The target is a PemK-like, MazF-like toxin of a type II toxin-antitoxin system from Alkalibacterium.

Target sequence: MHGSKMMNKTISPNDVVGLYVSYLDGTGGKRRPVLILKTYKEELSFFRLTSQYESKSSKIRKQYYPIKHWKEAGLKKPSWIDVGSVLKVNRTHLDSVTKIGALDTDDIDGLAQFIKKIDYHK

Starting nanobody, numbered sequentially along the chain: QVQLVESGGGLVQAGGSLRLSCAASRSVSIIIEVGWYRQAPGKQRELVADIEINGNTDYADSVKGRFTIARDNAKNTAYLQMNSLKPEDTAVYYCNAIQFSGVITELWGQGTQVTVSS

Backbone model:
């Protein structure tokens, strides 16, 4: 018997996690990587990650932080953090939440400087 | 190193108003989201209102139309305007924030008492 089959039971700020939701018809599901900002009871607050940068308008792309060390963070593709809004989900509505990794300090600092420069007031 | 400092609590008559403030002690940190929570004796802490850095707000159903949350990103300060106060609004009100300072950190204030007399 090898080690337990476990989801990460403790989700903390700075975690890069995968949120998984099965399709209602049972044909598969959707997995989305996110950067955890906060947990409150069963609610997760996060920024969404995406690898689909080029398909967005130039205005939308201004809100996308390019992760420098995405491979070290456990991501399989070049990825961006969408800082346009904080998203929230009740984890009881998800099939699983799995820790992928974490941003390194260079990316945390880069993200902070990126957010500081965004003009949310225009 | 960033501390949250709440102010503006106190005793007020039903139907009255109070304005709570939550300020970060230093301006070097980025505050992504600020929220107000409240806890009455014997009850669990509940979210009252929050506001994101982009200005998006959310409110508990029990306070919609009476409370307004706002923030000043330049000062890292958030405000909760509480109008038409009711005795059931009596609680300790806590400020909560998500900040960047080399790491994402959740901060809580020490709380400020709001008491609404009938």
């Amino acid at each position: 018997m090898h080690g337990s089959k476990m989801m990460n039971k403790t989700i903390s700020p700075n975690d890069v996690v995968g949120l998984y939701v099965s399709y209602l018809d049972g044909t598969g599901g959707k997995r989305r990587p996110v950067l955890i900002l906060k947990t409150y009871k069963e609610e997760l607050s996060f920024f969404r990650l995406t690898s689909q940068y080029e398909s967005k308008s130039s205005k939308i792309r201004k809100q996308y932080y390019p992760i420098k060390h995405w491979k070290e963070a456990g991501l399989k593709k070049p990825s961006w953090i969408d800082v346009g809004s904080v998203l929230k989900v009740n984890r009881t509505h998800l099939d699983s939440v799995t820790k992928i990794g974490a941003l390194d300090t260079d990316d945390i600092d880069g993200l902070a400087q990126f957010i500081k420069k965004i003009d949310y007031h225009k | 190193q960033v501390q949250l400092v709440e102010s503006g609590g106190g005793l007020v008559q039903a139907g009255g108003s109070l304005r709570l403030s939550c300020a970060a002690s230093r301006s070097v940190s980025i505050i992504i989201e600020v929220g107000w929570y409240r806890q009455a004796p014997g009850k669990q802490r509940e979210l009252v209102a929050d506001i994101e850095i982009n200005g998006n707000t959310d409110y508990a159903d029990s306070v919609k139309g009476r409370f307004t949350i706002a923030r000043d990103n330049a000062k890292n300060t958030a405000y909760l305007q509480m109008n038409s106060l009711k005795p059931e609004d009596t609680a300790v009100y806590y400020c909560n924030a998500i900040q960047f300072s080399g790491v994402i950190t959740e901060l809580w204030g020490q709380g400020t008492q709001v008491t609404v007399s009938s």

All structures and binding outcomes here were computed, and none was measured.

## Step 1: Asn96→Gly/Phe100→Trp

In the binder's CDR3, Asn96 hydrogen-bonded to target Lys38, and Phe100 rested on a target helix at Leu111, Ala112 and Ile115. Set against the starting design, the first incumbent, the variant was a far weaker predicted binder. It had no reliable pose. Glycine cannot make that side-chain bond, and tryptophan may have crowded the helix.

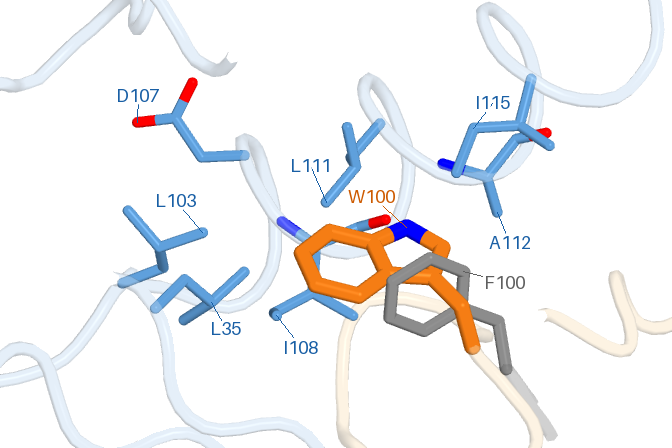
Phe100→Trp laid onto the earlier pose, with the old side chain gray, the new one orange, and target residues including Leu111, Ala112 and Ile115 blue. Throughout, dashed lines are the polar contacts of just the one model drawn; the text follows the consensus of the predictions, so the two can differ.

## Step 2: Ile30→Val/Asp58→Asn

Ile30 in CDR1 touched target Ala112 and Lys116, while Asp58 in CDR2 had no steady partner. Introducing the pair increased predicted affinity, making this the incumbent. Val30 lay against target Ile115 and Lys116, Asn58 stayed unengaged, and binder Glu106 gained a salt bridge to target Lys38. The smaller valine may fit the helix better, though neither change was tested alone.

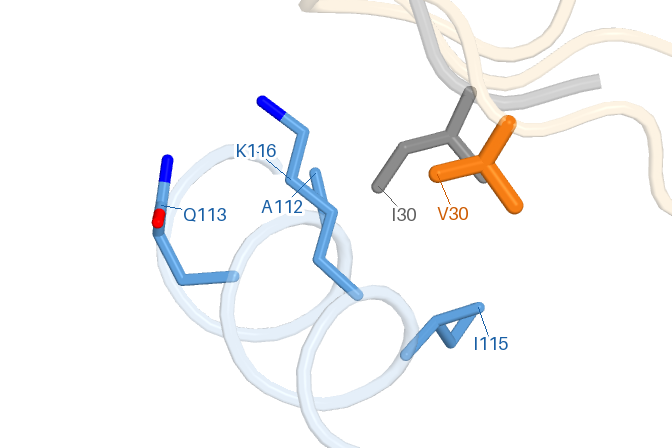
Ile30→Val beside target Ala112, Ile115 and Lys116.

## Step 3: Ile98→Phe/Phe100→Asp

In CDR3, Ile98 sat on target Leu37 and Lys38, and Phe100 on the helix. Together the changes were predicted to be strongly affinity-reducing. No dependable complex emerged. Burying aspartate's charge among hydrophobic residues is probably costly, and a ring at 98 may not fit.

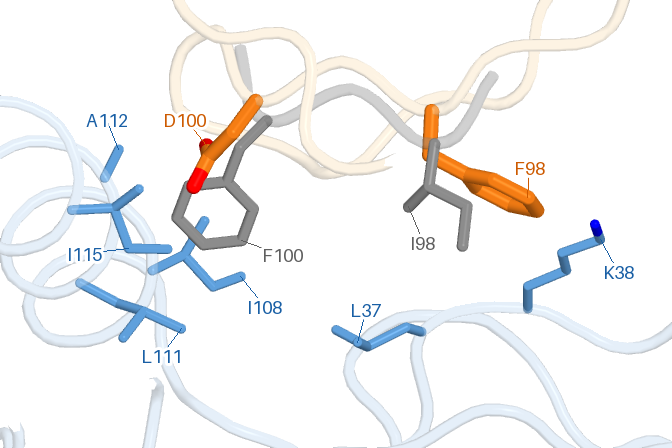
Ile98→Phe/Phe100→Asp with target Leu37, Lys38, Leu111 and Ile115.

## Step 4: Ile98→Asn/Ile104→Val

Ile98 covered target Leu37 and Lys38. Ile104, also in CDR3, touched target Pro13, Asn14, Leu35 and Leu37, with a backbone hydrogen bond to Asn14. The variant was modelled as a much weaker binder than the incumbent. Its placement was uncertain, but both changes remove hydrophobic surface, plausibly loosening the cover over Leu37.

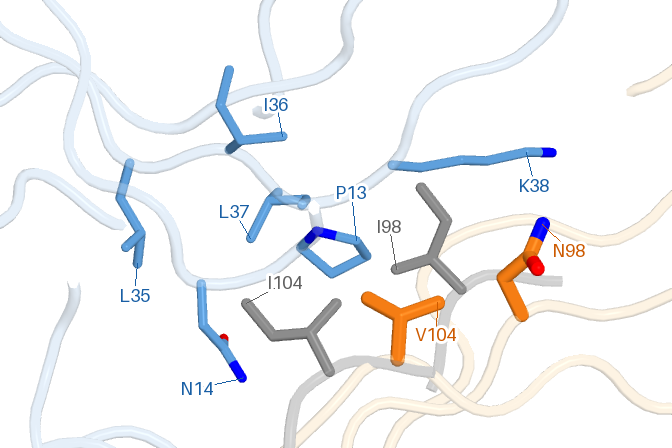
Ile98→Asn/Ile104→Val near target Pro13, Leu35, Leu37 and Lys38.

## Step 5: Ile32→Leu/Asn56→Ser/Ile98→Leu

Ile32 in CDR1 met target Phe47 and Ile115, Asn56 in CDR2 grazed target Ser85, and Ile98 lay on target Leu37 and Lys38. Introducing the three changes sharply decreased predicted affinity. No trustworthy pose remained. Leucine is about as hydrophobic as isoleucine but branches differently, so shape may matter at 32 or 98.

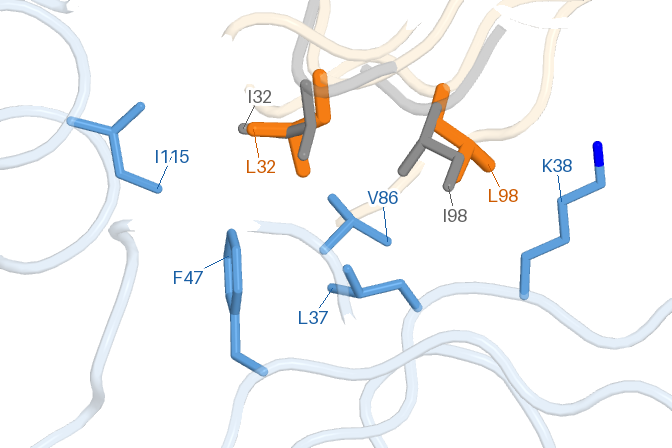
Ile32→Leu/Ile98→Leu among target Leu37, Lys38, Phe47 and Ile115.

## Step 6: Ile32→Val/Asn54→Met/Asn56→Tyr

Ile32 and Asn56 had the contacts just described, while Asn54 in CDR2 hydrogen-bonded to the target's Gly84 backbone and touched Tyr120. The combination was computed to be roughly affinity-neutral and was not kept. Val32 retained only target Ile115, Met54 leaned on target Gly84, and Tyr56 on target Ser85. New packing may have offset the lost contacts.

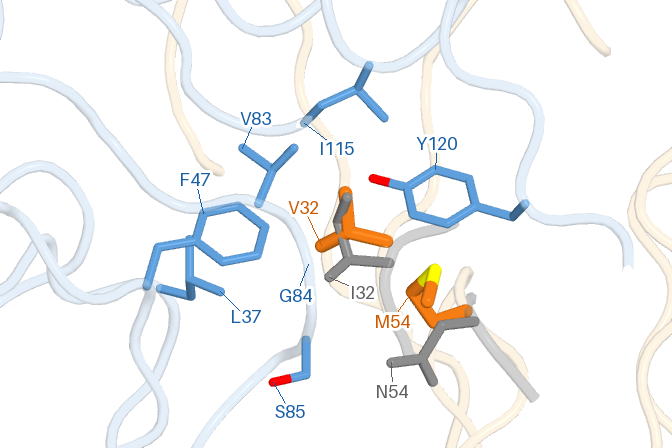
Ile32→Val/Asn54→Met with target Phe47, Gly84, Ile115 and Tyr120.

## Step 7: Val28→Arg/Ile53→Leu/Ile104→Val

Val28 in CDR1 brushed target Lys116, Ile53 in CDR2 met target Tyr120, and Ile104 occupied the patch around target Leu35. Against the incumbent, the variant was a weaker predicted binder. Without a credible pose the cause is unclear, though arginine could repel Lys116 and valine could underfill the patch.

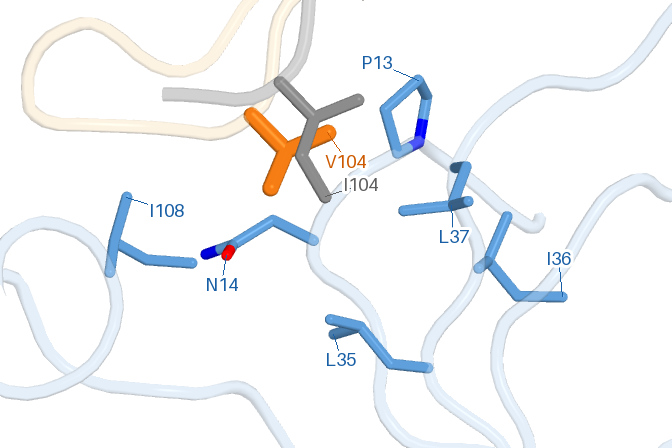
Ile104→Val beside target Pro13, Asn14, Leu35 and Leu37.

## Step 8: Ile53→Val/Gly102→Tyr

Ile53 rested on target Tyr120, and Gly102 in CDR3 skimmed target Ile108 and Asp109. Introducing both changes left predicted affinity about the same, so the incumbent stayed. Both new side chains made only glancing contacts, while binder Phe100 picked up target Leu37. The packing against Tyr120 may have been worth little.

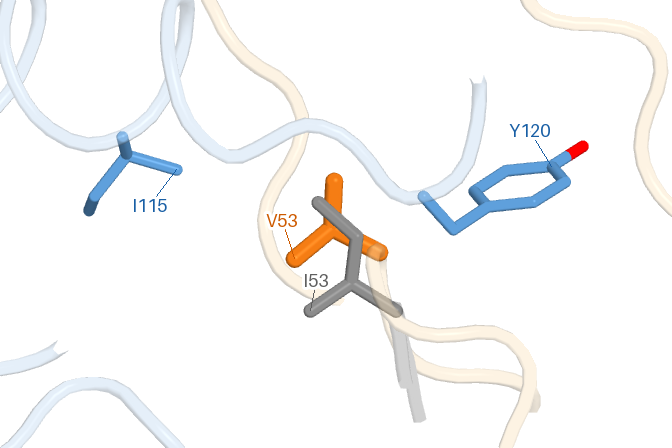
Ile53→Val with target Ile115 and Tyr120.

## Step 9: Ile53→Glu/Ile104→Gln

These isoleucines contacted target Tyr120 and the target's Leu35 patch, respectively. The pair of changes was heavily affinity-reducing in the prediction. The binder could not be placed with confidence, perhaps because polar side chains shed water for little return on hydrophobic surfaces.

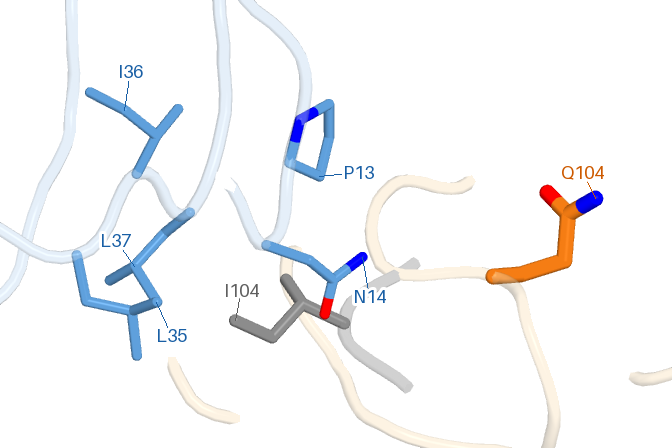
Ile104→Gln laid onto the earlier pose, near target Pro13, Leu35 and Leu37.

## Step 10: Asn96→Glu/Phe100→Tyr

Asn96 bonded to target Lys38, and Phe100 faced target Leu111, Ala112 and Ile115. The variant was expected to bind far more weakly than the incumbent. No reliable pose supported a salt bridge from Glu96 to the lysine. Glutamate may be too long there, or tyrosine's hydroxyl unwelcome against the helix.

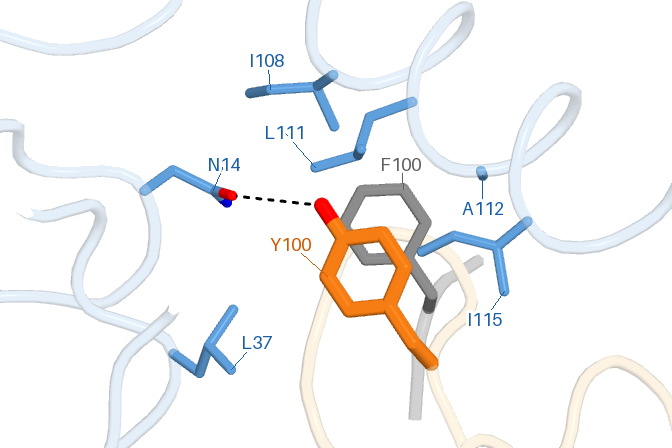
Phe100→Tyr with target Ile108, Leu111, Ala112 and Ile115.

## Step 11: Val34→Met/Ile53→Phe/Phe100→Leu

Val34 in CDR1 had no steady target contact, Ile53 touched target Tyr120, and Phe100 lay on the helix. Introducing the trio greatly increased predicted affinity, and all three were carried forward.

Phe53 now reached target Val83, Ile115, Ile118 and Asp119, while Leu100 settled against target Ile108, Leu111 and Ala112. Met34 made no steady contact, and binder Ile32 traded target Ile115 for Leu37. The ring at 53 plausibly filled hydrophobic space that isoleucine missed, but the credit cannot be divided.

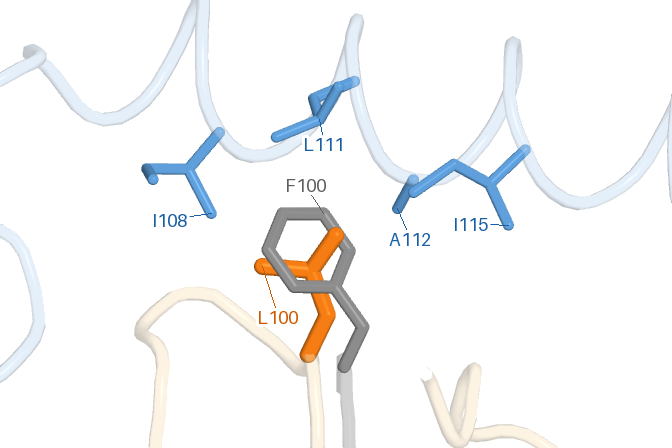
Phe100→Leu against target Ile108, Leu111, Ala112 and Ile115.

## Step 12: Asn54→Asp/Asn56→Tyr

Both asparagines now hydrogen-bonded to the target's Gly84 backbone, and Asn54 also had a backbone bond to target Lys122. The changes were modelled as about affinity-neutral and were dropped. Asp54 touched target Tyr120, Tyr56 had no steady partner, and binder Glu52 lost target Ser85 and Val86. Binder Phe53 gained target Phe47, which may have compensated.

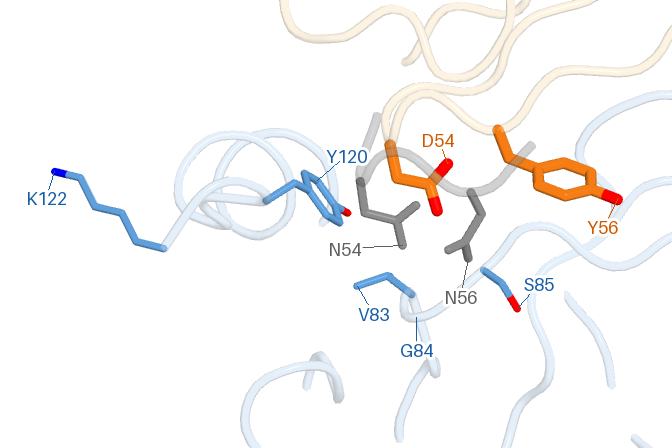
Asn54→Asp/Asn56→Tyr near target Gly84, Tyr120 and Lys122.

## Step 13: Glu52→Met/Ile104→Leu

Glu52 in CDR2 touched target Ser85 and Val86, bonding to the latter's backbone. Ile104 spanned the target's Leu35 patch and Ile108. The variant was a roughly equivalent predicted binder, leaving the incumbent in place. Met52 lay along target Gly84 to Val86, while Leu104 kept only target Asn14 and Leu37. Added packing at 52 may have balanced the losses.

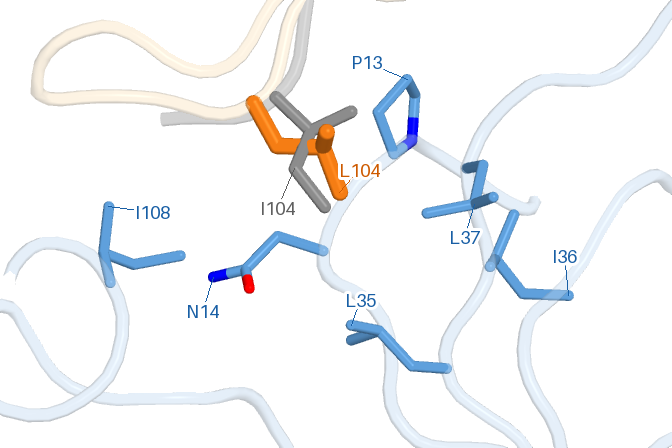
Ile104→Leu with target Asn14, Leu35, Leu37 and Ile108.

## Step 14: Ile32→Asp/Val103→Ile/Ile104→Leu

Ile32 sat on target Leu37 and Phe47, Val103 in CDR3 grazed target Asn14 and Ile108, and Ile104 filled its usual patch. Introducing these changes cut predicted affinity steeply. No convincing pose was found. Since Leu104 had been tolerated in step 13, the likeliest culprit is aspartate's charge in a hydrophobic site.

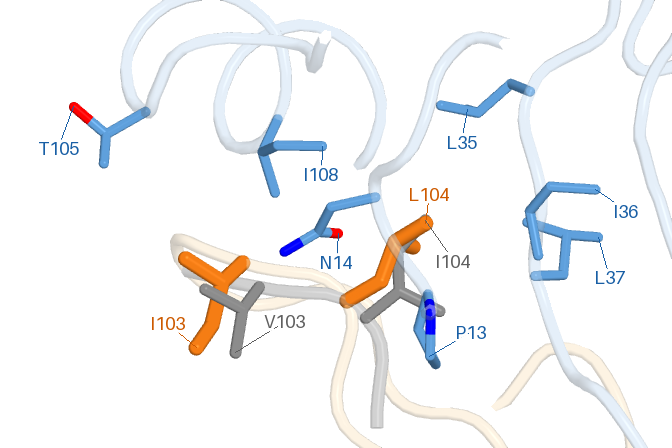
Val103→Ile/Ile104→Leu beside target Asn14, Leu35, Leu37 and Ile108.

## Step 15: Glu52→Asp/Val103→Gly

Glu52 contacted target Ser85 and Val86, whereas Val103 only brushed target Asn14 and Ile108. The pair was predicted to be affinity-enhancing and joined the incumbent. Asp52 kept the bond to the Val86 backbone, binder Asn54 gained one to the target's Val83 backbone, and binder Ile104 lost its bond to Asn14. The shorter acid may draw CDR2 closer, or glycine may relax CDR3.

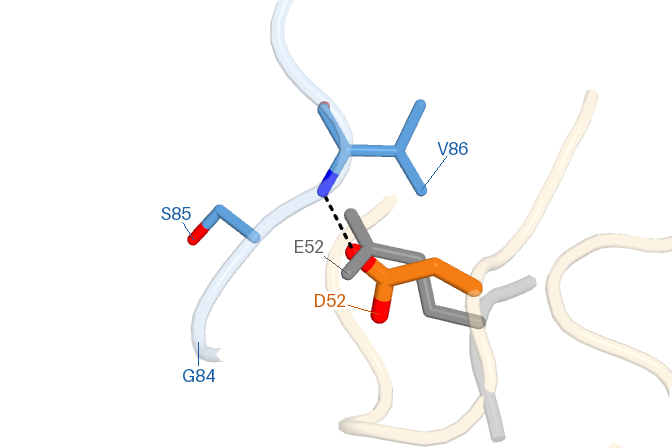
Glu52→Asp alongside target Gly84, Ser85 and Val86.

## Step 16: Leu100→Phe/Gly103→Val

Both changes restored starting residues. Leu100 touched target Ile108, Leu111 and Ala112, and Gly103 just reached Ile108. Set against the incumbent, the variant was a weaker predicted binder. Phe100 met the same three residues, while binder Ile104 regained its bond to target Asn14 but lost Ile108. Smaller residues at one or both positions may allow packing that outweighs that bond.

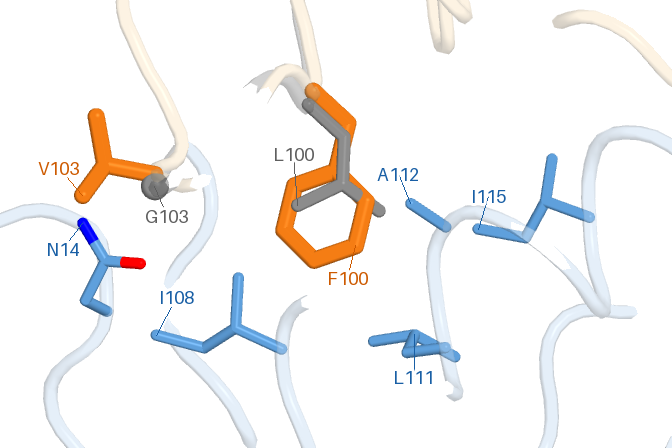
Leu100→Phe/Gly103→Val with target Asn14, Ile108, Leu111 and Ala112.

## Step 17: Glu33→Arg/Asn54→Ile

Glu33 in CDR1 formed a salt bridge with target Lys88, and Asn54 hydrogen-bonded to target Val83, Gly84 and Lys122. Introducing the pair greatly decreased predicted affinity. Arg33 bonded to target Ser45 but brought positive charge close to Lys88. Ile54 touched Gly84 and had a backbone bond to Lys122, while binder Asp52 and Asn56 lost their bonds to the target backbone. Because replacing Asn54 was tolerated in steps 6 and 12, charge reversal is the likelier cause.

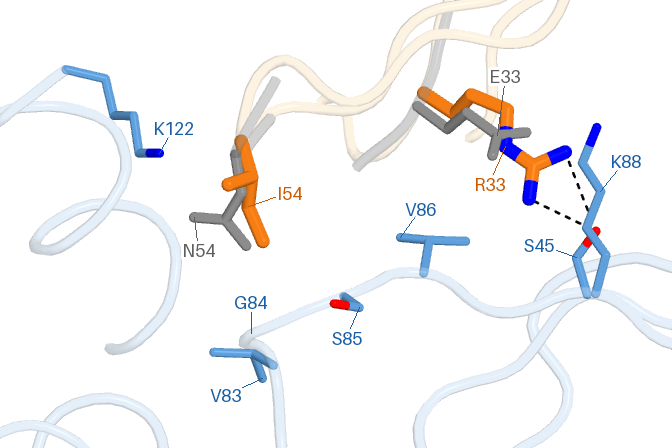
Glu33→Arg/Asn54→Ile near target Ser45, Gly84, Lys88 and Lys122.

## What this target wants

The best design came from step 15 and was predicted to bind far better than the start. It carried Ile30→Val/Val34→Met/Glu52→Asp/Ile53→Phe/Asp58→Asn/Phe100→Leu/Val103→Gly.

Final sequence: QVQLVESGGGLVQAGGSLRLSCAASRSVSVIIEMGWYRQAPGKQRELVADIDFNGNTNYADSVKGRFTIARDNAKNTAYLQMNSLKPEDTAVYYCNAIQLSGGITELWGQGTQVTVSS

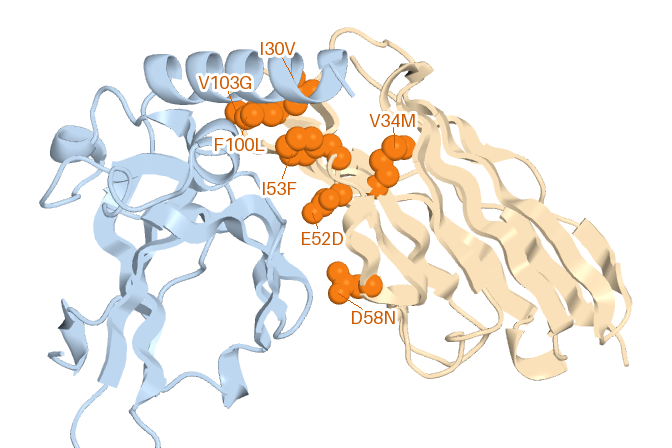
The final complex, with the target pale blue, the binder pale orange, and side chains that differ from the start as orange spheres.

The predictions favor closely fitted hydrophobic side chains. Binder Val30, Phe53 and Leu100 covered the target helix from Ile108 to Ile118, while isoleucines at 32, 98 and 104 surrounded target Leu37.

Around that core, they favor polar partners for the target's lysines. Binder Glu33 and Asp50 paired with Lys88, and binder Tyr37, Asn96 and Glu106 engaged Lys38. Short polar residues at binder positions 52, 54 and 56 bonded to the target backbone from Val83 to Val86, although these positions tolerated several replacements.

Changes always came in groups, so single-position lessons remain inferences. Still, the predictions argue against charged or polar residues in the hydrophobic core, positive charge facing target Lys88, and larger rings at 100. Every variant that replaced binder Asn96 or Ile98 also fared far worse, so both are best left in place.